# Questions and answers on a minibinder for an AsnC family transcriptional regulator

Target, an AsnC family transcriptional regulator from Rhodobacterales: MNKTIAHPAKMDETDRRIIDALQRDGRLSNVELANRVGLSPTPCLRRVRRLEETGAITGYRAELGRAAVGLTLTVFVEITVTRHTRGNADEVEAALANVPGLVACHMVSGNADFLAEMAVADLPAYERVLTNHILTIPAVDNVRSNFALRPVRAAQPLQVAAHHID
Starting minibinder: RSEAEEIIEVFARVVKKFGTPVEVNAEITEDELEELAQKFGVRIRVRREEGSPFARLIILPPGEEEEEEE

Modelled complex:
């Protein structure tokens, strides 16, 4: 799925504080959130709903410890496309959307055309994904696997600047 | 069994099944590469920066001539 160029949502400092708090603890009640950002509950909820409607907040989900849930192997997969035509790139992009164990995938600038992050149970599981779901894509030319040895820093809350109220 | 051996075994199976070379970045010595390529019946082309314990491996099916870069 690709988004076209979108106009960034305008956020004031209160909106910034709301998203910062929610990024750190998505299970805050509206009352708790309002208290943290200096609002009564009704205007706080209104701001949260607007942030959700505009796409500034896209969703909420539990964050899992991969080792604790048996996904002990993370692989960063570099994929190149046969003959860099738009049709071949689109074919690979569409097929990658359905690969099991795919955490994220980007079309990238550089030597590879796509960079995929995979979270799988172990090396045999990765082998099955490669053989059943990636190397079977006709337009895939080359695949380079990079095993994550250890995480250096977990995903962090995004740093977002506030806009002035116009 | 070593992590290098598991990696080469897996990629050897993949290459033999598809007949297309695949690449992996791995920590492996030249002695291990030579031993494991023979053990699992594949050819391995390696690129390594001087002093690095990591190598870019291109694992190739047996019986084809490799393109060498020297």
């Amino acid at each position: 799925m690709n988004k076209t160029i979108a106009h960034p949502a305008k956020m004031d400092e209160t909106d910034r504080r709301i998203i910062d708090a929610l990024q750190r603890d998505g299970r805050l009640s509206n009352v708790e959130l309002a208290n943290r950002v200096g609002l009564s509950p009704t205007p706080c909820l209104r701001r949260v709903r607007r942030l959700e409607e505009t796409g500034a907040i896209t969703g909420y989900r539990a964050e899992l410890g991969r080792a604790a849930v048996g996904l002990t192997l993370t692989v960063f997969v570099e994929i190149t496309v046969t003959r860099h035509t738009r049709g071949n790139a689109d074919e690979v992009e569409a097929a990658l959307a359905n690969v099991p164990g795919l955490v994220a995938c980007h079309m990238v600038s550089g030597n590879a055309d796509f960079l995929a992050e995979m979270a799988v149970a172990d090396l045999p599981a990765y082998e099955r994904v490669l053989t059943n779901h990636i190397l079977t894509i006709p337009a895939v030319d080359n695949v380079r696997s990079n095993f994550a040895l250890r995480p250096v820093r977990a995903a962090q809350p995004l740093q977002v600047a506030a806009h002035h109220i116009d | 069994r070593s992590e290098a051996e598991e990696i080469i075994e897996v990629f050897a199976r993949v290459v033999k099944k598809f007949g297309t070379p695949v690449e992996v970045n791995a920590e492996i010595t030249e002695d291990e590469l030579e031993e494991l390529a023979q053990k699992f019946g594949v050819r391995i082309r390696v690129r390594r920066e001087e002093g690095s314990p990591f190598a870019r491996l291109i694992i190739l099916p047996p019986g084809e001539e490799e393109e060498e870069e020297e």

The target site combines a helix (Leu123 to Asn132), a strand (Asp141 to Phe147) and nearby loop residues, including Leu135, Thr136, Val140 and Leu149. It offers greasy patches around Leu123, Leu130, Leu135 and Phe147, and charged groups at Glu127 and Arg144. The binder meets it with helix 1, and its strand 1 pairs with the target strand. Structures and outcomes alike are computed, not measured: each design is judged on its predicted complex and how favorable the modelled interface looks.

Each design below is built on the incumbent, the best design so far. At first, that is the starting design.

## 1. Positions 11, 25 and 54

Q: How does F11Y + N25D + F54Y, spread over helix 1, strand 1 and strand 3, compare with the incumbent?

A: It ranks far lower, and the incumbent stays. Phe11 nestles against target Leu130, Ser145 and Phe147, Asn25 pairs with Ser145 and hydrogen-bonds to Asn146, and Phe54 covers Leu149. The model does not place the replacements reliably. Tyrosine's added polarity may suit these greasy spots poorly, but the three mutations cannot be separated.

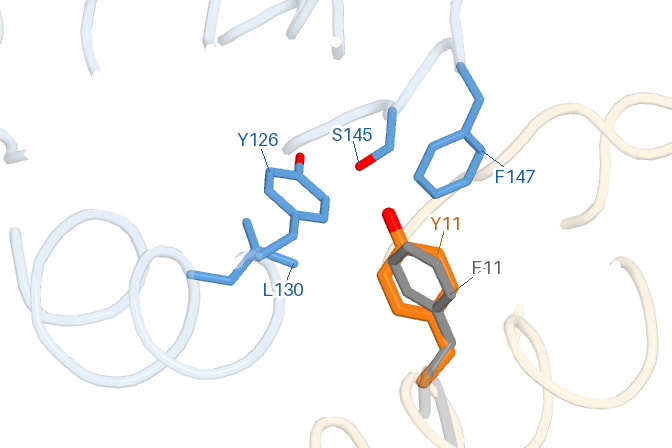
Close-up of F11Y laid onto the earlier design's pose, with the old side chain gray, the new one orange and target Tyr126, Leu130, Ser145 and Phe147 blue. Each close-up shows one of several predicted models, with close polar atoms joined by dashes; the discussion ignores those that don't recur across predictions.

## 2. Positions 13, 18 and 23

Q: What does R13M + F18Q + E23P do, with two mutations in helix 1 and one in strand 1?

A: The modelled interaction gets much weaker, so the incumbent is kept. Arg13 forms a salt bridge with target Glu127, Phe18 lies against Thr131, Leu135 and Thr136, and Glu23 pairs with the target strand while bridging to Arg144. The new contacts are unresolved. A likely factor is charge: Met13 and Pro23 cannot replace either salt bridge.

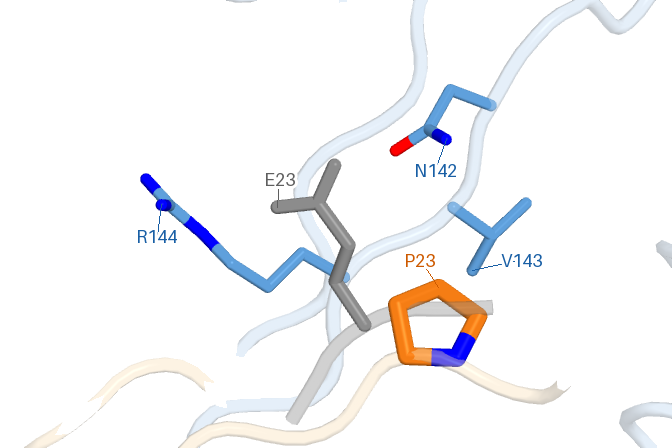
Close-up of E23P with target Asn142, Val143 and Arg144.

## 3. Positions 6, 11 and 23

Q: And E6Q + F11L + E23N, again across helix 1 and strand 1?

A: This design is far less likely to bind, by the model, and is not carried forward. Glu6 only grazes target Leu123, whereas Phe11 and Glu23 are well engaged, Glu23 with Asn142, Arg144 and the strand backbone. No dependable new pose emerges. Asparagine stays polar but gives up the negative charge facing Arg144, which may contribute.

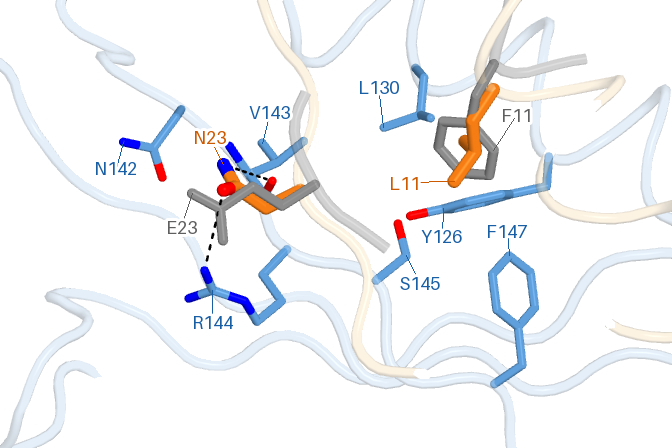
Close-up of E23N and F11L with target Tyr126, Leu130, Asn142, Val143, Arg144, Ser145 and Phe147.

## 4. Positions 10, 18 and 24

Q: Does V10M + F18W + V24N, at two helix 1 positions and one in strand 1, change the prediction?

A: Yes, the predicted effect is negative, and the incumbent holds. Val10 touches target Leu123 and Glu127, Phe18 covers Thr131, Leu135 and Thr136, and Val24 rests on Ser145 and Phe147. Where the new side chains settle is uncertain. Asn24 would bring polarity to a spot beside Phe147, a possible but unproven cause.

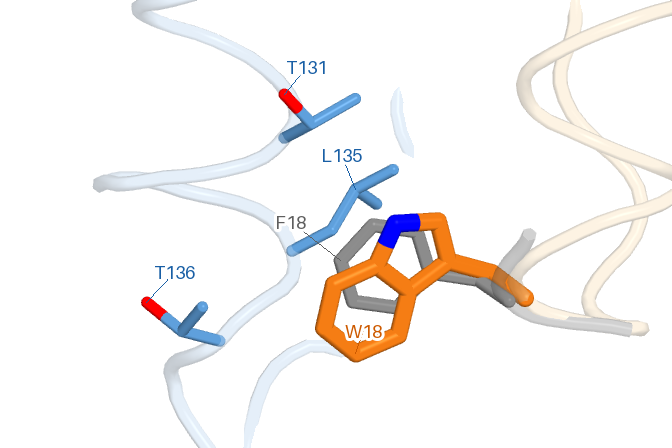
Close-up of F18W with target Thr131, Leu135 and Thr136.

## 5. Position 7

Q: What if helix 1 receives a single mutation, I7F?

A: It is predicted to be deleterious, so Ile7 remains in the incumbent. Ile7 sits against target Phe147, and the model gives no reliable placement for Phe7. Since this mutation stands alone, the drop belongs to it. Phenylalanine is bulkier than isoleucine, and the space here may not accommodate it.

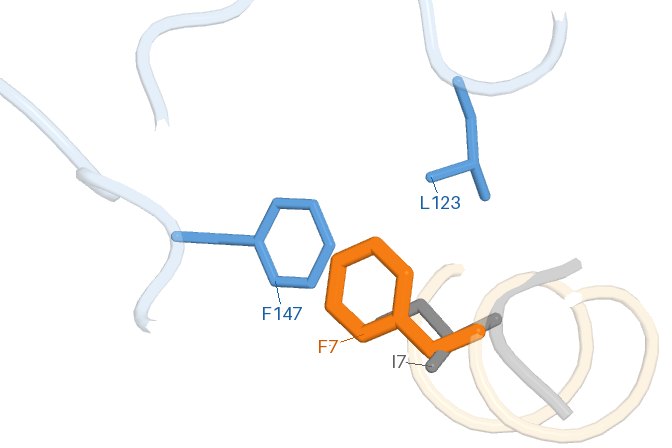
Close-up of I7F with target Leu123 and Phe147.

## 6. Position 20

Q: What does T20R do in the loop between helix 1 and strand 1?

A: It ranks far higher and becomes the new incumbent. Thr20 makes only slight contact with target Asp141. The Arg20 side chain instead hydrogen-bonds to the backbone of Val140 and Asp141. Arginine is longer than threonine and strongly polar, which probably lets it reach these groups. As the only mutation, it earns the credit.

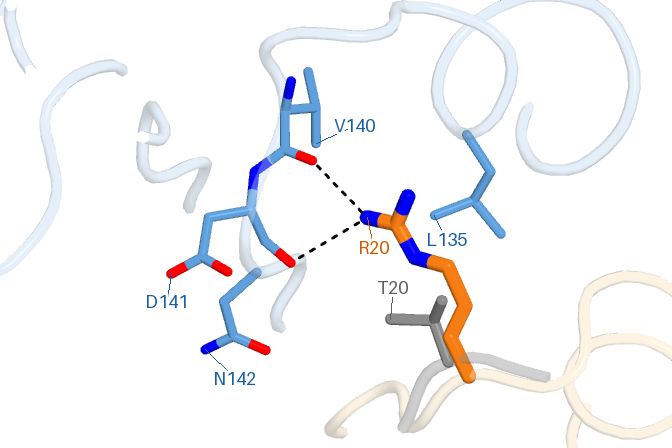
Close-up of T20R with target Leu135, Val140, Asp141 and Asn142.

## 7. Positions 6, 11 and 24

Q: With Arg20 in place, how does E6M + F11I + V24W fare?

A: The modelled interaction gets much weaker, and the incumbent stays. Ile11 holds none of Phe11's contacts with target Leu130, Ser145 and Phe147. Trp24 keeps Phe147 but leaves Ser145, and Met6 merely grazes Leu123. Contacts by Lys17, Val22 and Phe54 also vanish, outweighing new ones from Ile7 and Asn25. Isoleucine lacks phenylalanine's aromatic ring, which may matter here.

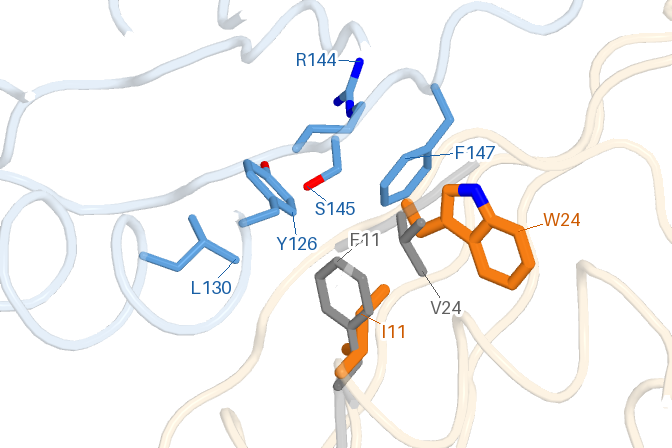
Close-up of V24W and F11I with target Tyr126, Leu130, Arg144, Ser145 and Phe147.

## 8. Positions 18, 23 and 54

Q: Can F18L + E23Q + F54Y, milder swaps in size and shape, improve on the incumbent?

A: No, it ranks lower and is set aside. Leu18 keeps target Thr131 and Leu135 but loses Thr136, while Tyr54 still covers Leu149. Gln23 preserves the backbone pairing and touches Arg144, yet the hydrogen bond to Asn142 and the salt bridge are gone. Loss of the negative charge is a reasonable suspect, not an isolated cause.

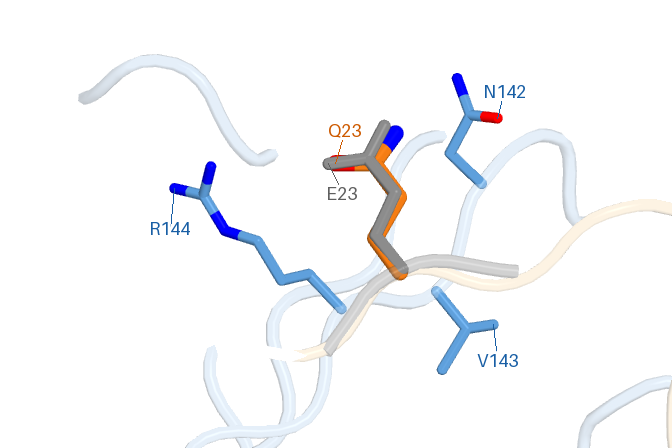
Close-up of E23Q with target Asn142, Val143 and Arg144.

## 9. Positions 13, 23 and 56

Q: What follows from R13L + E23I + R56Y, which replaces three charged residues?

A: The design is predicted to be strongly deleterious; the incumbent is unchanged. Arg13 and Glu23 form salt bridges with target Glu127 and Arg144, while Arg56 lies near the like-charged Arg144. The replacements have no trustworthy pose. Leu13 and Ile23 abandon two favorable charge pairings, which could outweigh any relief from removing Arg56.

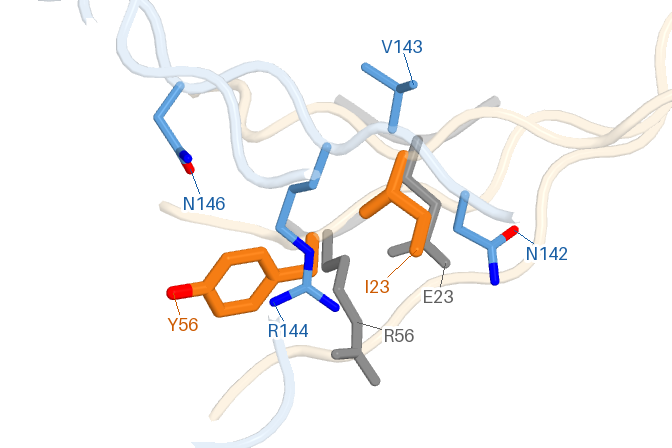
Close-up of E23I and R56Y with target Asn142, Val143, Arg144 and Asn146.

## 10. Positions 21, 23 and 56

Q: How about P21R + E23D + R56H, in the loop, strand 1 and strand 3?

A: It is more likely to bind, by the model, and becomes the incumbent. Asp23 keeps the hydrogen bond to target Asn142, the backbone pairing and contact with Arg144, though the salt bridge is no longer seen. His56 still touches Arg144, and Arg21 just grazes Asn142. Usually neutral, histidine may ease the repulsion that Arg56 felt, but the gain is shared among three mutations.

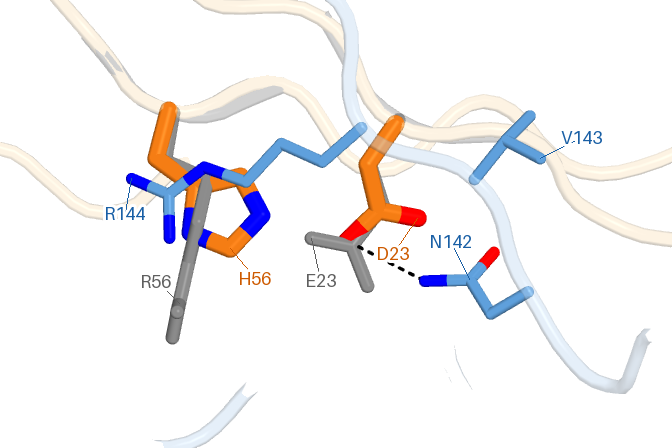
Close-up of E23D and R56H with target Asn142, Val143 and Arg144.

## 11. Position 3

Q: What does E3W add near the start of helix 1?

A: Its predicted effect is neutral, so the incumbent stays. Glu3 has no lasting contact with the target, whereas Trp3 lies against Leu73, Leu123 and Phe147. This large, greasy side chain finds greasy neighbors, yet the prediction barely moves. The contacts do not explain why.

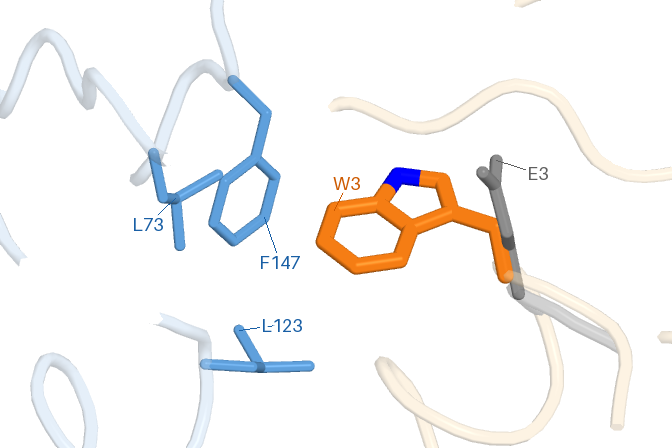
Close-up of E3W with target Leu73, Leu123 and Phe147.

## 12. Positions 7, 11 and 22

Q: Is I7L + F11Y + V22A, all at interface positions, a better combination?

A: Far from it: the design ranks much lower and is dropped. Leu7 touches target Leu123 as well as Phe147. Tyr11 gains a hydrogen bond to Ser145 and keeps Leu130 but loses Phe147. Ala22 gives up Leu135, and Val14 loses Thr131. Alanine's small size probably leaves the Leu135 patch poorly covered, though the mutations act together.

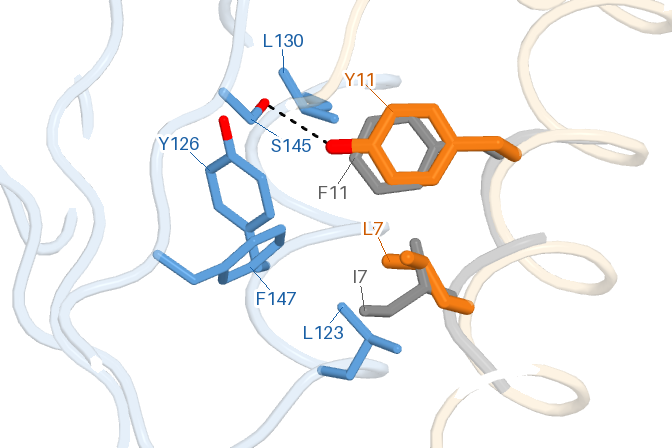
Close-up of F11Y and I7L with target Leu123, Tyr126, Leu130, Ser145 and Phe147.

## 13. Positions 20, 22 and 25

Q: What happens with R20Y + V22Y + N25T, running from the loop into strand 1?

A: The predicted effect is strongly negative, and the incumbent remains. Arg20's side chain hydrogen-bonds to the backbone of target Leu135 and Val140, Val22 covers Leu135, and Asn25 hydrogen-bonds to Arg144 and Asn146 while pairing with Ser145. The new arrangement is not resolved. Tyr20 lacks arginine's charge and may be a poorer substitute, but no single mutation can be blamed.

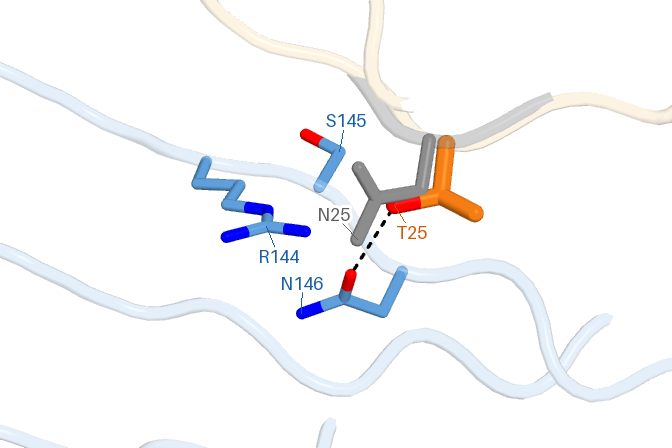
Close-up of N25T with target Arg144, Ser145 and Asn146.

## 14. Positions 17, 23 and 24

Q: Does K17T + D23N + V24Q, one helix 1 and two strand 1 mutations, help?

A: It is far less likely to bind, by the model, so nothing is carried forward. Lys17 only brushes target Thr131 and Asn132. Asp23 is anchored to Asn142 and the strand backbone, and Val24 covers Ser145 and Phe147. The replacements' contacts are unclear. Gln24 is polar where a greasy side chain had faced Phe147, which may be part of the problem.

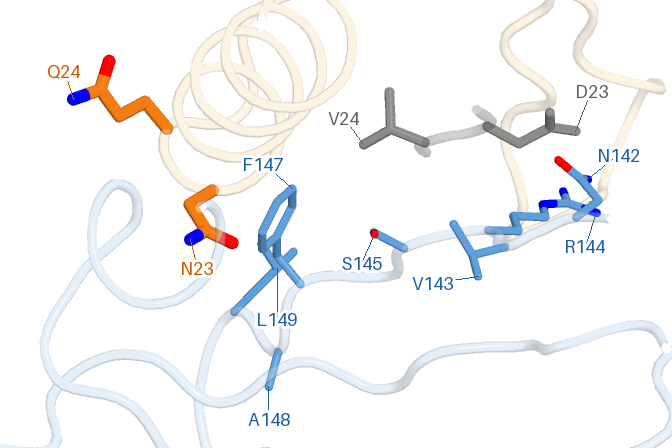
Close-up of D23N and V24Q laid onto the earlier design's pose, with target Asn142, Val143, Arg144, Ser145, Phe147, Ala148 and Leu149.

## 15. Positions 18, 21 and 23

Q: And F18H + R21F + D23T, in helix 1, the loop and strand 1?

A: This design ranks far lower, leaving the incumbent in place. His18 hydrogen-bonds to the backbone of target Thr131 but loses Thr136. Phe21 gains contact with Asn142, including a hydrogen bond from its own backbone. Thr23 keeps the strand pairing but not the hydrogen bond to Asn142. It also lacks aspartate's negative charge near Arg144, a plausible weakness that the new contacts do not offset.

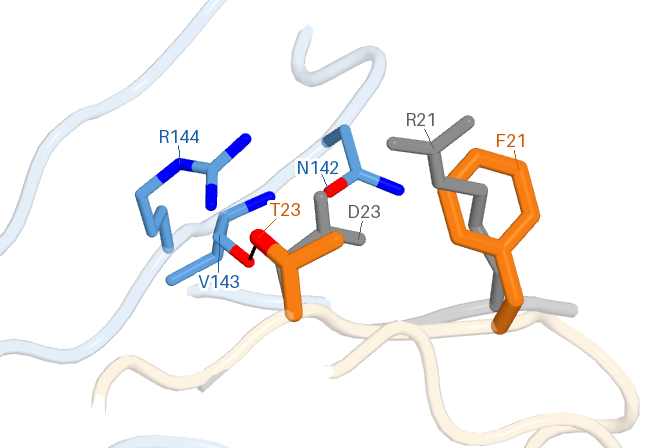
Close-up of D23T and R21F with target Asn142, Val143 and Arg144.

## 16. Position 22

Q: What does V22Q do on its own in strand 1?

A: The modelled interaction gets weaker, and Val22 is retained. Val22 rests firmly on target Leu135; Gln22 only skims Leu130, Leu135 and Val143. Ile7 also loses Phe147 and Val24 loses Ser145, despite new contacts from Phe11 and Asn25. Polar glutamine is probably a poor match for greasy Leu135.

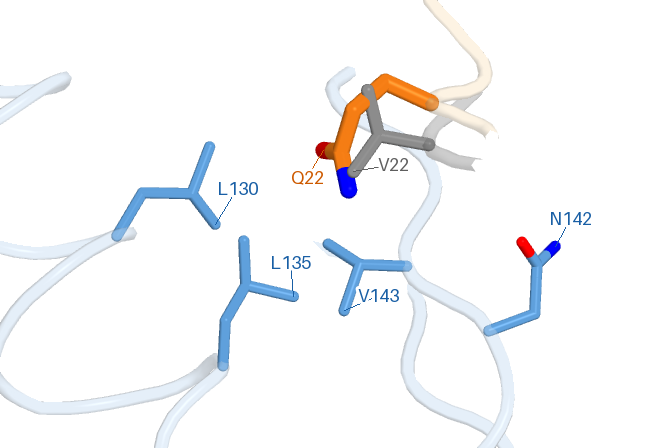
Close-up of V22Q with target Leu130, Leu135, Asn142 and Val143.

## 17. Positions 6, 18 and 34

Q: How does E6Q + F18M + E34A, two mutations in helix 1 and one in helix 2, compare?

A: It ranks higher and replaces the incumbent. Met18 keeps target Thr131 and Leu135 but loses Thr136, Gln6 touches Leu123 only lightly, and residue 34 has no steady contact before or after. Arg13 now touches Glu127, and Arg20 also reaches Asp141's backbone. Methionine's greasy, flexible chain may suit this patch, but the gain cannot be assigned to one mutation.

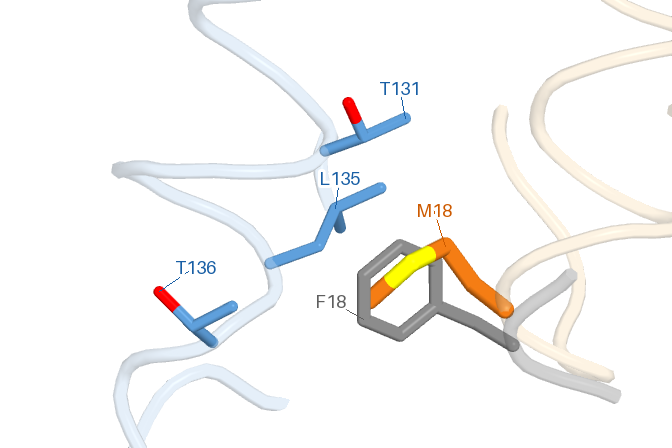
Close-up of F18M with target Thr131, Leu135 and Thr136.

## 18. Positions 3, 8 and 66

Q: Does E3W + I8V + E66A alter the prediction?

A: Hardly: it is predicted to be neutral, and the incumbent stays. Trp3 again meets target Leu73, Leu123 and Phe147. Positions 8 and 66 lack steady target contacts both before and after mutation, which fits their having little influence. Why Trp3's contacts bring no gain remains unexplained.

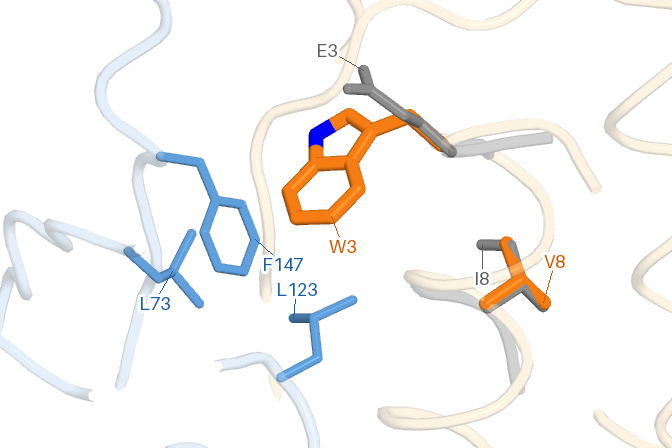
Close-up of E3W and I8V with target Leu73, Leu123 and Phe147.

## The best design

The overall best is the E6Q + F18M + E34A design, which also carries T20R, P21R, E23D and R56H. It ranks far higher than the starting design, with a confidently predicted interface.

Final minibinder: RSEAEQIIEVFARVVKKMGRRVDVNAEITEDELAELAQKFGVRIRVRREEGSPFAHLIILPPGEEEEEEE

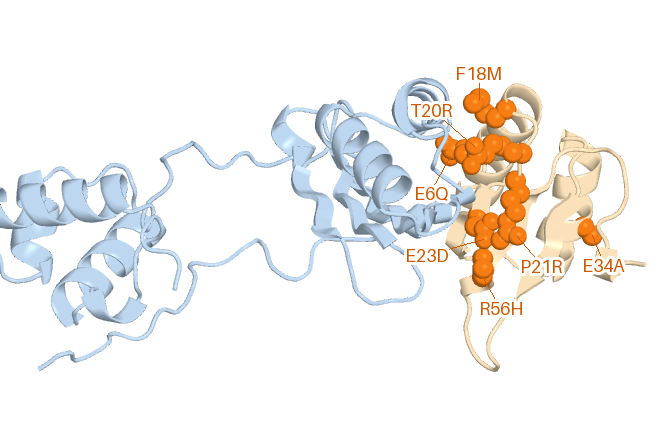
The whole final complex, with the target pale blue, the binder pale orange and the side chains that differ from the start shown as orange spheres.

## What this target wants from a binder

The predictions favor a greasy face on helix 1. Ile7, Val10 and Phe11 cover target Leu123, Leu130 and Phe147. I7F is unfavorable alone; replacements of Phe11 with Tyr, Leu or Ile all fall in losing combinations. At position 18, Met appears in the winning combination, while Gln, Trp, Leu and His appear in losing ones. Leu18 and Met18 touch the same target residues, so contacts alone do not settle that choice.

Charge placement matters too. Arg13 suits target Glu127, and an acidic residue at 23 suits Arg144 and the strand pairing. Asp23 is in a winning combination; uncharged replacements appear only in losing ones. His56 is a promising neighbor for Arg144, though its own effect is not isolated.

Arg20 has the clearest support: alone, it brings a large predicted gain, with side-chain hydrogen bonds to the target backbone. Along strand 1, the predictions favor Val22 against Leu135, Val24 against Phe147, and Asn25 for hydrogen bonding. V22Q is unfavorable alone, while the evidence at 24 and 25 comes from combinations.

What to avoid, then, is polarity or lost bulk at Val22 and the loss of negative charge at position 23. Extra contact is no guarantee either: Trp3 adds greasy contacts without a predicted benefit.